Interviewer: The target is translation initiation factor 1A from Methanocorpusculum labreanum: MGRIENDNQDVSDDGSIIRVKLPNKRIREQFAQAELMLGSNHIRVRCSDGVTRLGRIKGKIKKRVWIREGDILIVVPWDFQDDKCDIIYRYTTPQVDWLRAHKYL

The starting antibody Fv is: VH: EVQLVQSGAEVKKPGESLKISCKGSGYTFTDDDIGWVRQMPGKGLEWMGIIFPDSSSIRYSPSFQGQVTISADKSISTAYLQWSSLKASDTAMYYCARTDEDEHSPSVYAYWGQGTLVTVSS VL: QSVLTQPPSVSGAPGQRVTISCTGSSSNGFSQVSVHWYQQLPGTAPKLLIYGNDIRPSGVPDRFSGSKSGTSASLAITGLQSEDEADYYCQSADPKLGILVFGGGTKLTVL

This is the structural model for those sequences.
Amino acid sequence: MGRIENDNQDVSDDGSIIRVKLPNKRIREQFAQAELMLGSNHIRVRCSDGVTRLGRIKGKIKKRVWIREGDILIVVPWDFQDDKCDIIYRYTTPQVDWLRAHKYL
Amino acid sequence: EVQLVQSGAEVKKPGESLKISCKGSGYTFTDDDIGWVRQMPGKGLEWMGIIFPDSSSIRYSPSFQGQVTISADKSISTAYLQWSSLKASDTAMYYCARTDEDEHSPSVYAYWGQGTLVTVSS
Amino acid sequence: QSVLTQPPSVSGAPGQRVTISCTGSSSNGFSQVSVHWYQQLPGTAPKLLIYGNDIRPSGVPDRFSGSKSGTSASLAITGLQSEDEADYYCQSADPKLGILVFGGGTKLTVL
């Protein structure tokens, strides 16, 4: 099973199409897992490249979603400070199940 | 519509203080970061620094550390660039620029103010 | 610290293709970071033209394209038009210093 960027379709139990966003490596997005909630919209995250980073929750999503320990995320490391990243997406449980079934996780 | 509106042109003498402003509208001010860029007459763009308004933390280019102060007032969605004592070499156009709100790192400047021309002469 | 090196000027006739180079140093981490490009028309603020090495924002014509390999990045403009006459800047990070940097800029003249 190879890595498939932008191939994010599947079909749900009711026949609808489930779209699962994948990290866009062209803009340095990657998977991460929330490890520790630090307050003030900051989370320690374990990134798929093996680096643990201080993640800042981007304003767009901090008003729409709750992030809990163990959640799977998309992050973007800061080019000028690699031990920090922006958290830009949180996967739902069905989406995480899809990702695991397709060997992205 | 996202807009960055900067304060008007300034004519100053060496040794005077100055604080110029950059007001953001069309978005929640603390959601994205504000950088400052200098352009001396006839010259290129120089990155001065960035403020992260949600935390109020600031990072300066080494060339500008100690030379200017970057700040923000979140209650009025405004970032500032300030000199305590202007020099003739501070004569330049100063731009503020905002990072993109979506899936980009804080290194991409998608929105720019119109610029503030600062002229420092005796 | 490294400076992003661009040619001071390039020129081309309408309809032609031009390229603008942006060269960094691998010792300062350039090969590991993305390059972005900005267009500055005379008398105006810069405008984002390309980000993430090769991605066009909405509204930028597809005759603008970017690429990056190792310590070198390139902006290509095909089908050159008179309104393309502007200054072009590359921008990336210097992760050793923890800062952002611009290239020196390239003046494009349309003949």
């Amino acid at each position: 099973m190879g890595r498939i960027e932008n191939d994010n379709q599947d079909v749900s139990d009711d026949g609808s199409i489930i779209r699962v966003k994948l990290p866009n490596k062209r803009i340095r997005e990657q998977f991460a897992q929330a490890e520790l909630m630090l307050g003030s919209n900051h989370i320690r995250v374990r990134c798929s490249d093996g680096v643990t980073r201080l993640g800042r929750i981007k304003g767009k999503i901090k008003k729409r979603v709750w992030i809990r320990e163990g959640d799977i995320l998309i992050v973007v490391p800061w080019d000028f400070q690699d031990d920090k990243c922006d958290i830009i997406y949180r996967y739902t449980t069905p989406q995480v199940d899809w990702l695991r079934a397709h060997k992205y996780l | 519509e996202v807009q960055l509106v900067q304060s008007g042109a300034e004519v100053k003498k060496p040794g005077e203080s100055l604080k110029i402003s950059c007001k953001g509208s069309g978005y929640t001010f603390t959601d994205d970061d504000i950088g400052w860029v200098r352009q001396m007459p006839g010259k290129g763009l120089e990155w001065m620094g960035i403020i992260f308004p949600d935390s109020s933390s600031i990072r300066y280019s080494p060339s500008f550390q100690g030379q200017v102060t970057i700040s923000a007032d979140k209650s009025i969605s405004t970032a500032y660039l300030q000199w305590s004592s202007l020099k003739a070499s501070d004569t330049a156009m100063y731009y503020c620029a905002r990072t993109d709100e979506d899936e980009h790192s804080p290194s991409v400047y998608a929105y720019w103010g119109q610029g503030t021309l600062v002229t420092v002469s005796s | 610290q490294s400076v992003l090196t661009q040619p001071p000027s390039v020129s081309g006739a309408p309809g032609q293709r031009v390229t603008i180079s942006c060269t960094g140093s691998s010792s300062n981490g350039f090969s590991q970071v993305s390059v972005h490009w900005y267009q500055q028309l005379p008398g105006t603020a810069p405008k984002l033209l390309i980000y993430g090495n090769d991605i066009r924002p909405s509204g930028v014509p597809d005759r603008f394209s970017g690429s990056k390999s190792g310590t070198s990045a390139s902006l290509a403009i095909t089908g050159l038009q008179s309104e393309d006459e502007a200054d072009y800047y590359c921008q990336s990070a210097d992760p050793k210093l923890g800062i952002l940097v611009f290239g020196g800029g390239t003046k494009l003249t349309v003949l």

Where do they meet?

Designer: Antibody aspartates pair with the target's Arg26, Arg56, Lys58, Lys60 and Lys62, while hydrophobic side chains cover Trp78 and Phe80. H: and L: mark the heavy and light chains, each numbered sequentially; target residues have no prefix. Every structure and binding outcome here is computed, not measured.

Interviewer: What do H:Asp32Gln, H:Asp100Gln and H:His104Leu do together?

Designer: H:Asp32 forms a salt bridge with Lys58, H:Asp100 has no stable contact, and H:His104 grazes Ile27 and Val76. The variant is predicted to bind more weakly. H:Leu104 rests against Ile27, but H:Gln32 loses the bridge, a plausible cost that this trial cannot isolate.

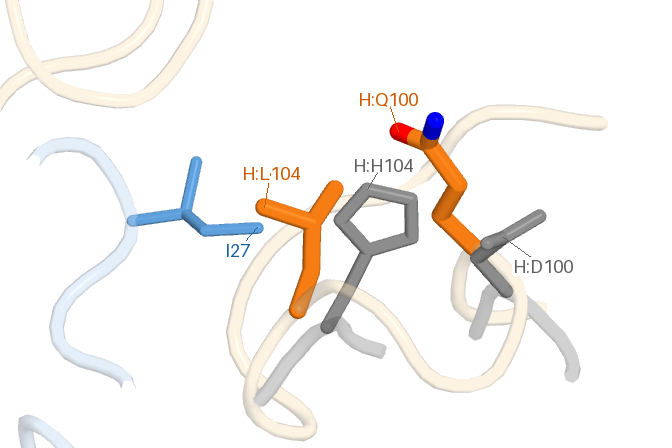
H:His104Leu and H:Asp100Gln with Ile27, showing old side chains in gray, new in orange and target residues in blue. These views use one predicted model apiece and draw its polar contacts as dashes; a bond that most other predictions lack is treated as absent in the text.

Interviewer: And H:Asp31Tyr with L:His36Lys and L:Leu100Met?

Designer: H:Asp31 touches Gly59 and pairs with Lys62, L:His36 brushes Asp79, and L:Leu100 contacts Phe80. The prediction is about level, so the start remains the incumbent. In a shifted pose, H:Tyr31 lies against Gly59, Lys60 and Lys63, L:Lys36 bridges to Asp79, and L:Met100 keeps Phe80. Lost bridges to Lys62 and Arg56 may offset the gains.

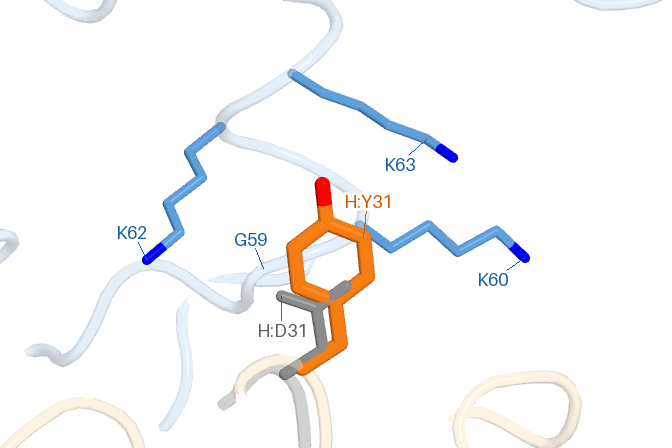
H:Asp31Tyr with Gly59, Lys60, Lys62 and Lys63.

Interviewer: What about H:Phe52Trp?

Designer: The phenylalanine sits against Trp78 and Phe80. Tryptophan comes out far behind in the prediction, with no reliable placement on the target. The larger ring probably does not fit this aromatic patch.

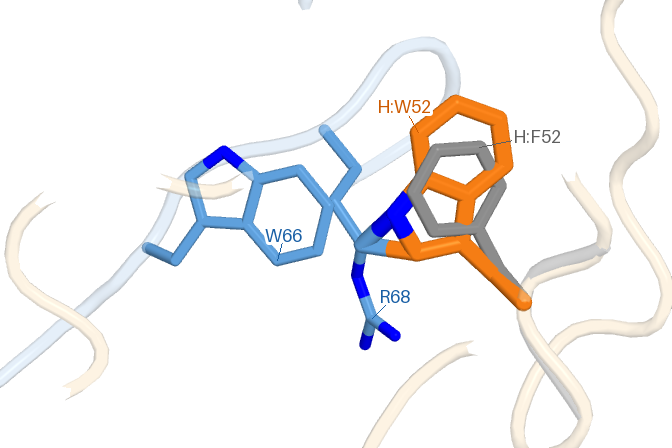
H:Phe52Trp with Trp66 and Arg68, the old binder overlaid on the new pose.

Interviewer: How does H:Asp32Tyr fare?

Designer: It replaces the aspartate paired with Lys58, and is predicted to bind slightly more weakly. Tyrosine only skims Lys60, and the bridge from H:Asp102 to that lysine also goes. Both neutral replacements here occur in losing variants, suggesting that an acid suits these lysines.

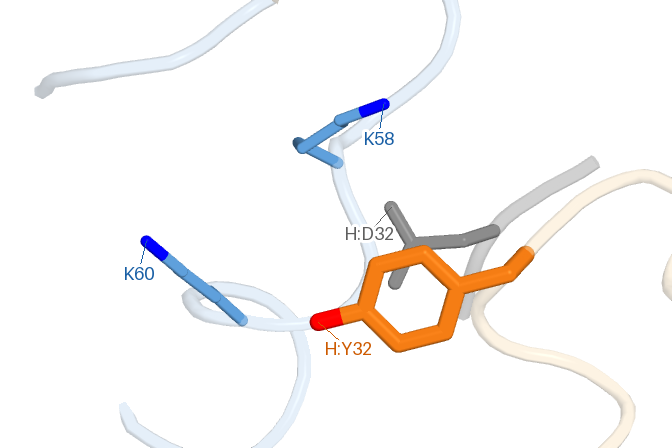
H:Asp32Tyr with Lys58 and Lys60.

Interviewer: On the light chain, what does L:Gln32Glu do?

Designer: The glutamine just reaches Arg28. Predicted binding is essentially unchanged. Glutamate finds no lasting partner, so its charge probably adds little.

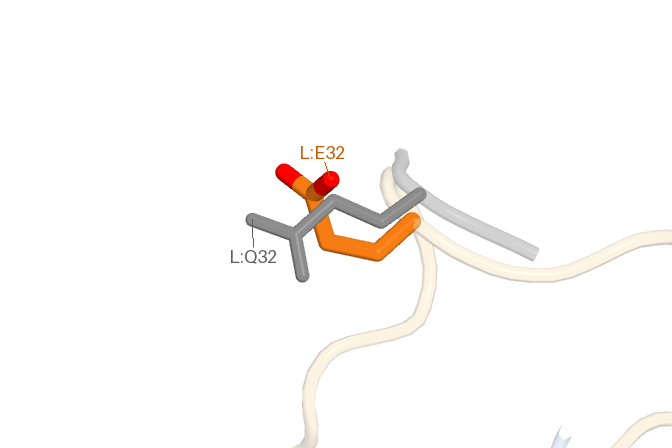
A close-up of L:Gln32Glu.

Interviewer: And L:Gly98Lys?

Designer: The glycine lies at the edge of Phe80. This trial roughly ties with the incumbent in the prediction. Lysine leans on Gln81, but H:Arg59 leaves Phe80 and L:Val33 leaves Asp79, perhaps an even trade.

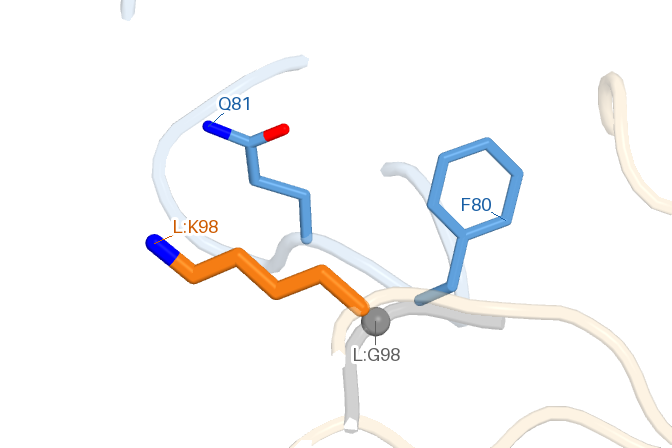
L:Gly98Lys with Phe80 and Gln81.

Interviewer: What happens with H:Glu101Tyr?

Designer: This CDR-H3 glutamate lightly touches Lys58 and Lys60. The mutant comes out behind in the prediction. Tyrosine contacts Arg56, Ile57 and Lys58 and hydrogen-bonds to Asp86, but in a different pose. Those contacts may come at the expense of a better overall fit.

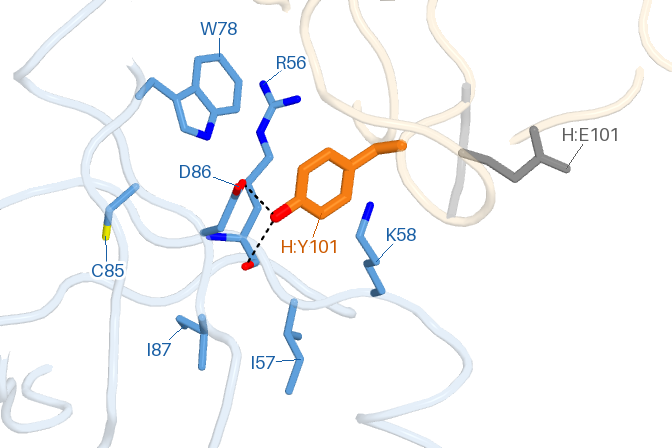
H:Glu101Tyr with Arg56, Ile57, Lys58 and Asp86, the old binder overlaid on the new pose.

Interviewer: What about H:Asp33Gln?

Designer: H:Asp33 forms a salt bridge with Arg56. With glutamine, the antibody is predicted to bind far more weakly, and its position becomes uncertain. An amide can hydrogen-bond but cannot balance arginine's charge, which likely matters here.

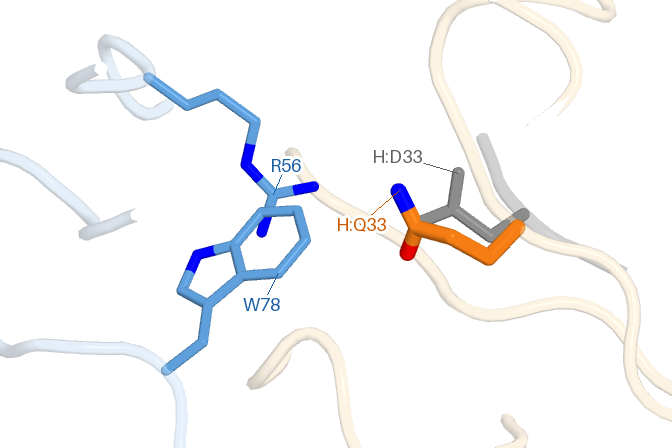
H:Asp33Gln with Arg56 and Trp78, the old binder overlaid on the new pose.

Interviewer: And H:Asp33Glu, at that same Arg56 contact?

Designer: It falls behind in the prediction too, though less severely. Glutamate bridges to both Arg56 and Lys58, while H:Asp54 loses Arg56. Together, these trials suggest that both charge and short reach matter.

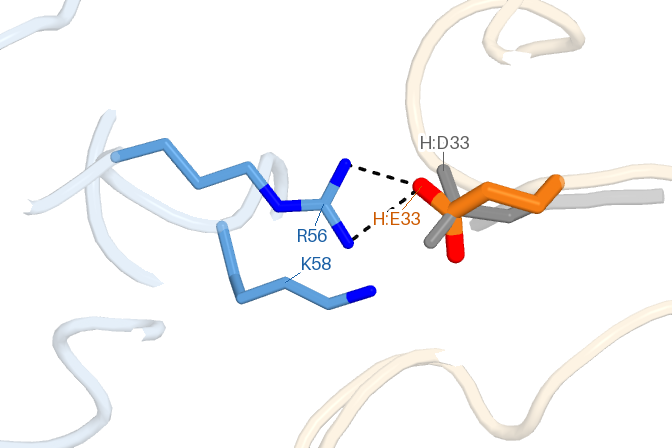
H:Asp33Glu with Arg56 and Lys58.

Interviewer: What does H:Asp54Phe do?

Designer: H:Asp54 is Arg56's other partner. The variant is predicted to bind more weakly. The pose shifts, with phenylalanine against Leu38, Ser40, His42 and Leu54. That packing apparently fails to repay the lost charge pair.

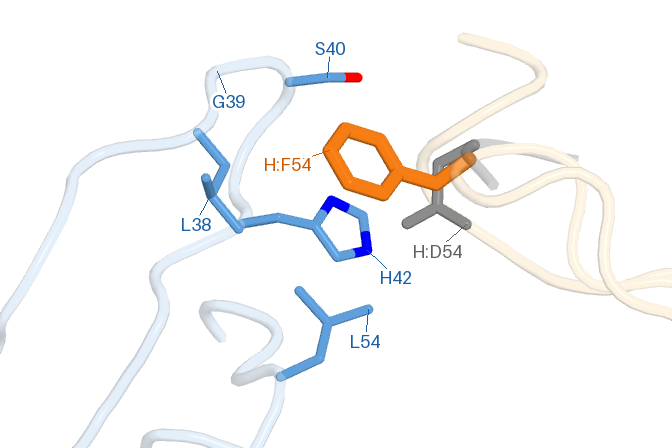
H:Asp54Phe with Leu38, Ser40, His42 and Leu54, the old binder overlaid on the new pose.

Interviewer: How about H:Ser105Val?

Designer: The serine grazes Val76, Pro77 and Asp79. Valine lands far behind in the prediction. No dependable pose emerges, so contacts cannot explain the drop.

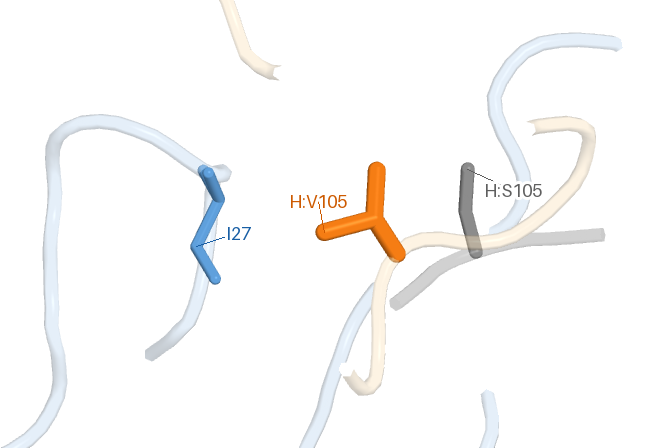
H:Ser105Val with Ile27, the old binder overlaid on the new pose.

Interviewer: And L:Pro95Arg?

Designer: This CDR-L3 proline makes glancing contact with Asp79 and Phe80. The mutant is predicted to bind more tightly and replaces the start as incumbent. Arginine forms a salt bridge with Asp82 and hydrogen-bonds to the Asp79 backbone. Reaching this acidic loop seems to outweigh sitting near the positive Arg28.

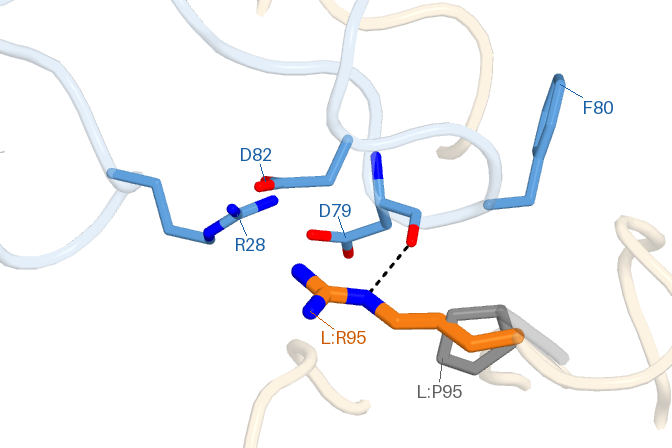
L:Pro95Arg with Arg28, Asp79, Phe80 and Asp82.

Interviewer: What comes of combining H:Asp54Glu, H:Ser105Tyr and L:Arg95Asp?

Designer: H:Asp54 pairs with Arg56, H:Ser105 skims Val76 through Asp79 and Asp86, and L:Arg95 holds Asp82 and the Asp79 backbone. The combination comes out far behind in the prediction, without a trustworthy pose, so L:Arg95 stays. An acid facing Asp82, a bulky tyrosine or a longer partner for Arg56 could each contribute.

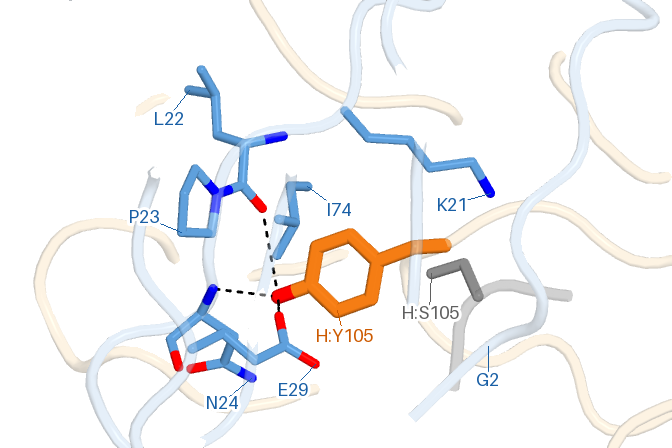
H:Ser105Tyr with Lys21, Pro23, Glu29 and Ile74, the old binder overlaid on the new pose.

Interviewer: What about L:Ser34Leu?

Designer: L:Ser34 makes a backbone hydrogen bond to Asp79. Leucine comes out ahead in the prediction and joins L:Arg95 in the incumbent. It keeps that bond and settles against Ile27 and Arg28, while H:Phe52 regains Phe80. The likely benefit is more buried nonpolar surface with the polar contact intact.

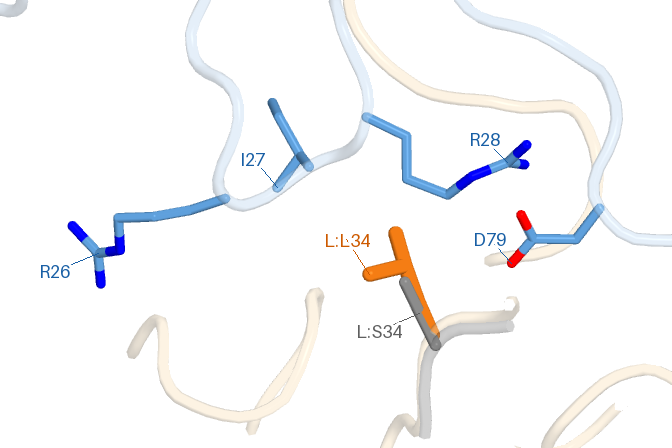
L:Ser34Leu with Arg26, Ile27, Arg28 and Asp79.

Interviewer: And H:Glu103Leu with H:Ser105Val and L:Gln32Glu?

Designer: The old contacts are all faint: H:Glu103 with Lys21, Ile27, Glu29 and Ile88, H:Ser105 with Val76 through Asp79 and Asp86, and L:Gln32 with Arg28. The variant is predicted to bind more tightly, and all three mutations are kept. H:Val105 presses against Ile27, H:Leu103 brushes it, and L:Glu32 makes a backbone hydrogen bond to Arg28. Elsewhere, H:Asp31 gains a bridge to Lys63 and H:Asp32 loses its bridge to Lys58.

A more hydrophobic surround for Ile27 may help, but no single mutation earns the credit. On the starting design, the valine alone is far behind and the glutamate neutral, so context appears to matter.

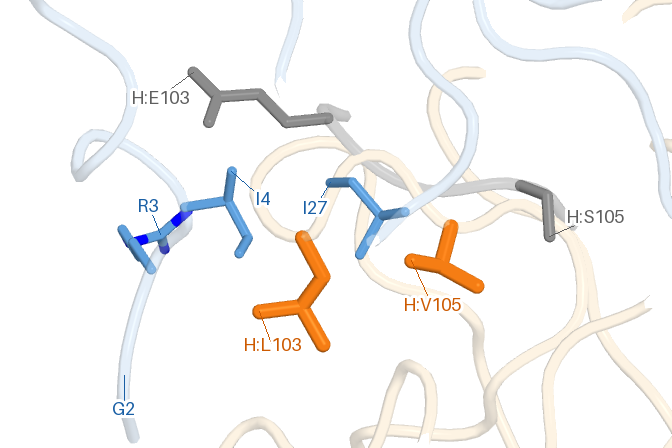
H:Glu103Leu and H:Ser105Val with Gly2, Arg3, Ile4 and Ile27, the old binder overlaid on the new pose.

Interviewer: Which design is best overall?

Designer: The one carrying L:Pro95Arg, L:Ser34Leu, H:Glu103Leu, H:Ser105Val and L:Gln32Glu. It has a confidently modelled interface and is predicted to bind far more tightly than the start: VH: EVQLVQSGAEVKKPGESLKISCKGSGYTFTDDDIGWVRQMPGKGLEWMGIIFPDSSSIRYSPSFQGQVTISADKSISTAYLQWSSLKASDTAMYYCARTDEDLHVPSVYAYWGQGTLVTVSS VL: QSVLTQPPSVSGAPGQRVTISCTGSSSNGFSEVLVHWYQQLPGTAPKLLIYGNDIRPSGVPDRFSGSKSGTSASLAITGLQSEDEADYYCQSADRKLGILVFGGGTKLTVL

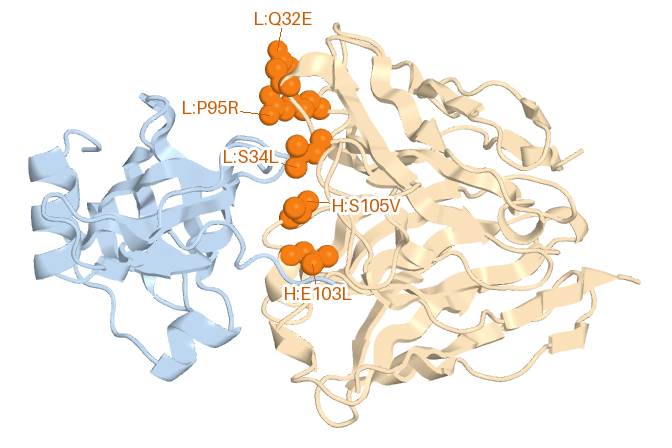
The whole final complex, with the target pale blue, the binder pale orange and side chains that differ from the start as orange spheres.

Interviewer: So what does this target want from a binder?

Designer: The predictions favor short acids, H:Asp33 and H:Asp54, at Arg56, with H:Asp31, H:Asp102 and L:Asp54 meeting Lys63, Lys60 and Arg26. They favor snug packing on the aromatic patch: H:Phe52 and H:Pro106 on Trp78, and H:Arg59, L:Ala93 and L:Leu100 on Phe80. Asp82 suits a long positive side chain, L:Arg95, and Ile27 suits an aliphatic one, L:Leu34.

They argue against enlarging H:Phe52, neutralizing or lengthening H:Asp33, and putting aromatic rings in place of H:Asp32, H:Asp54 or H:Glu101, even when new contacts appear. H:Val105 is favored only alongside the other retained mutations, so it should not be carried over alone.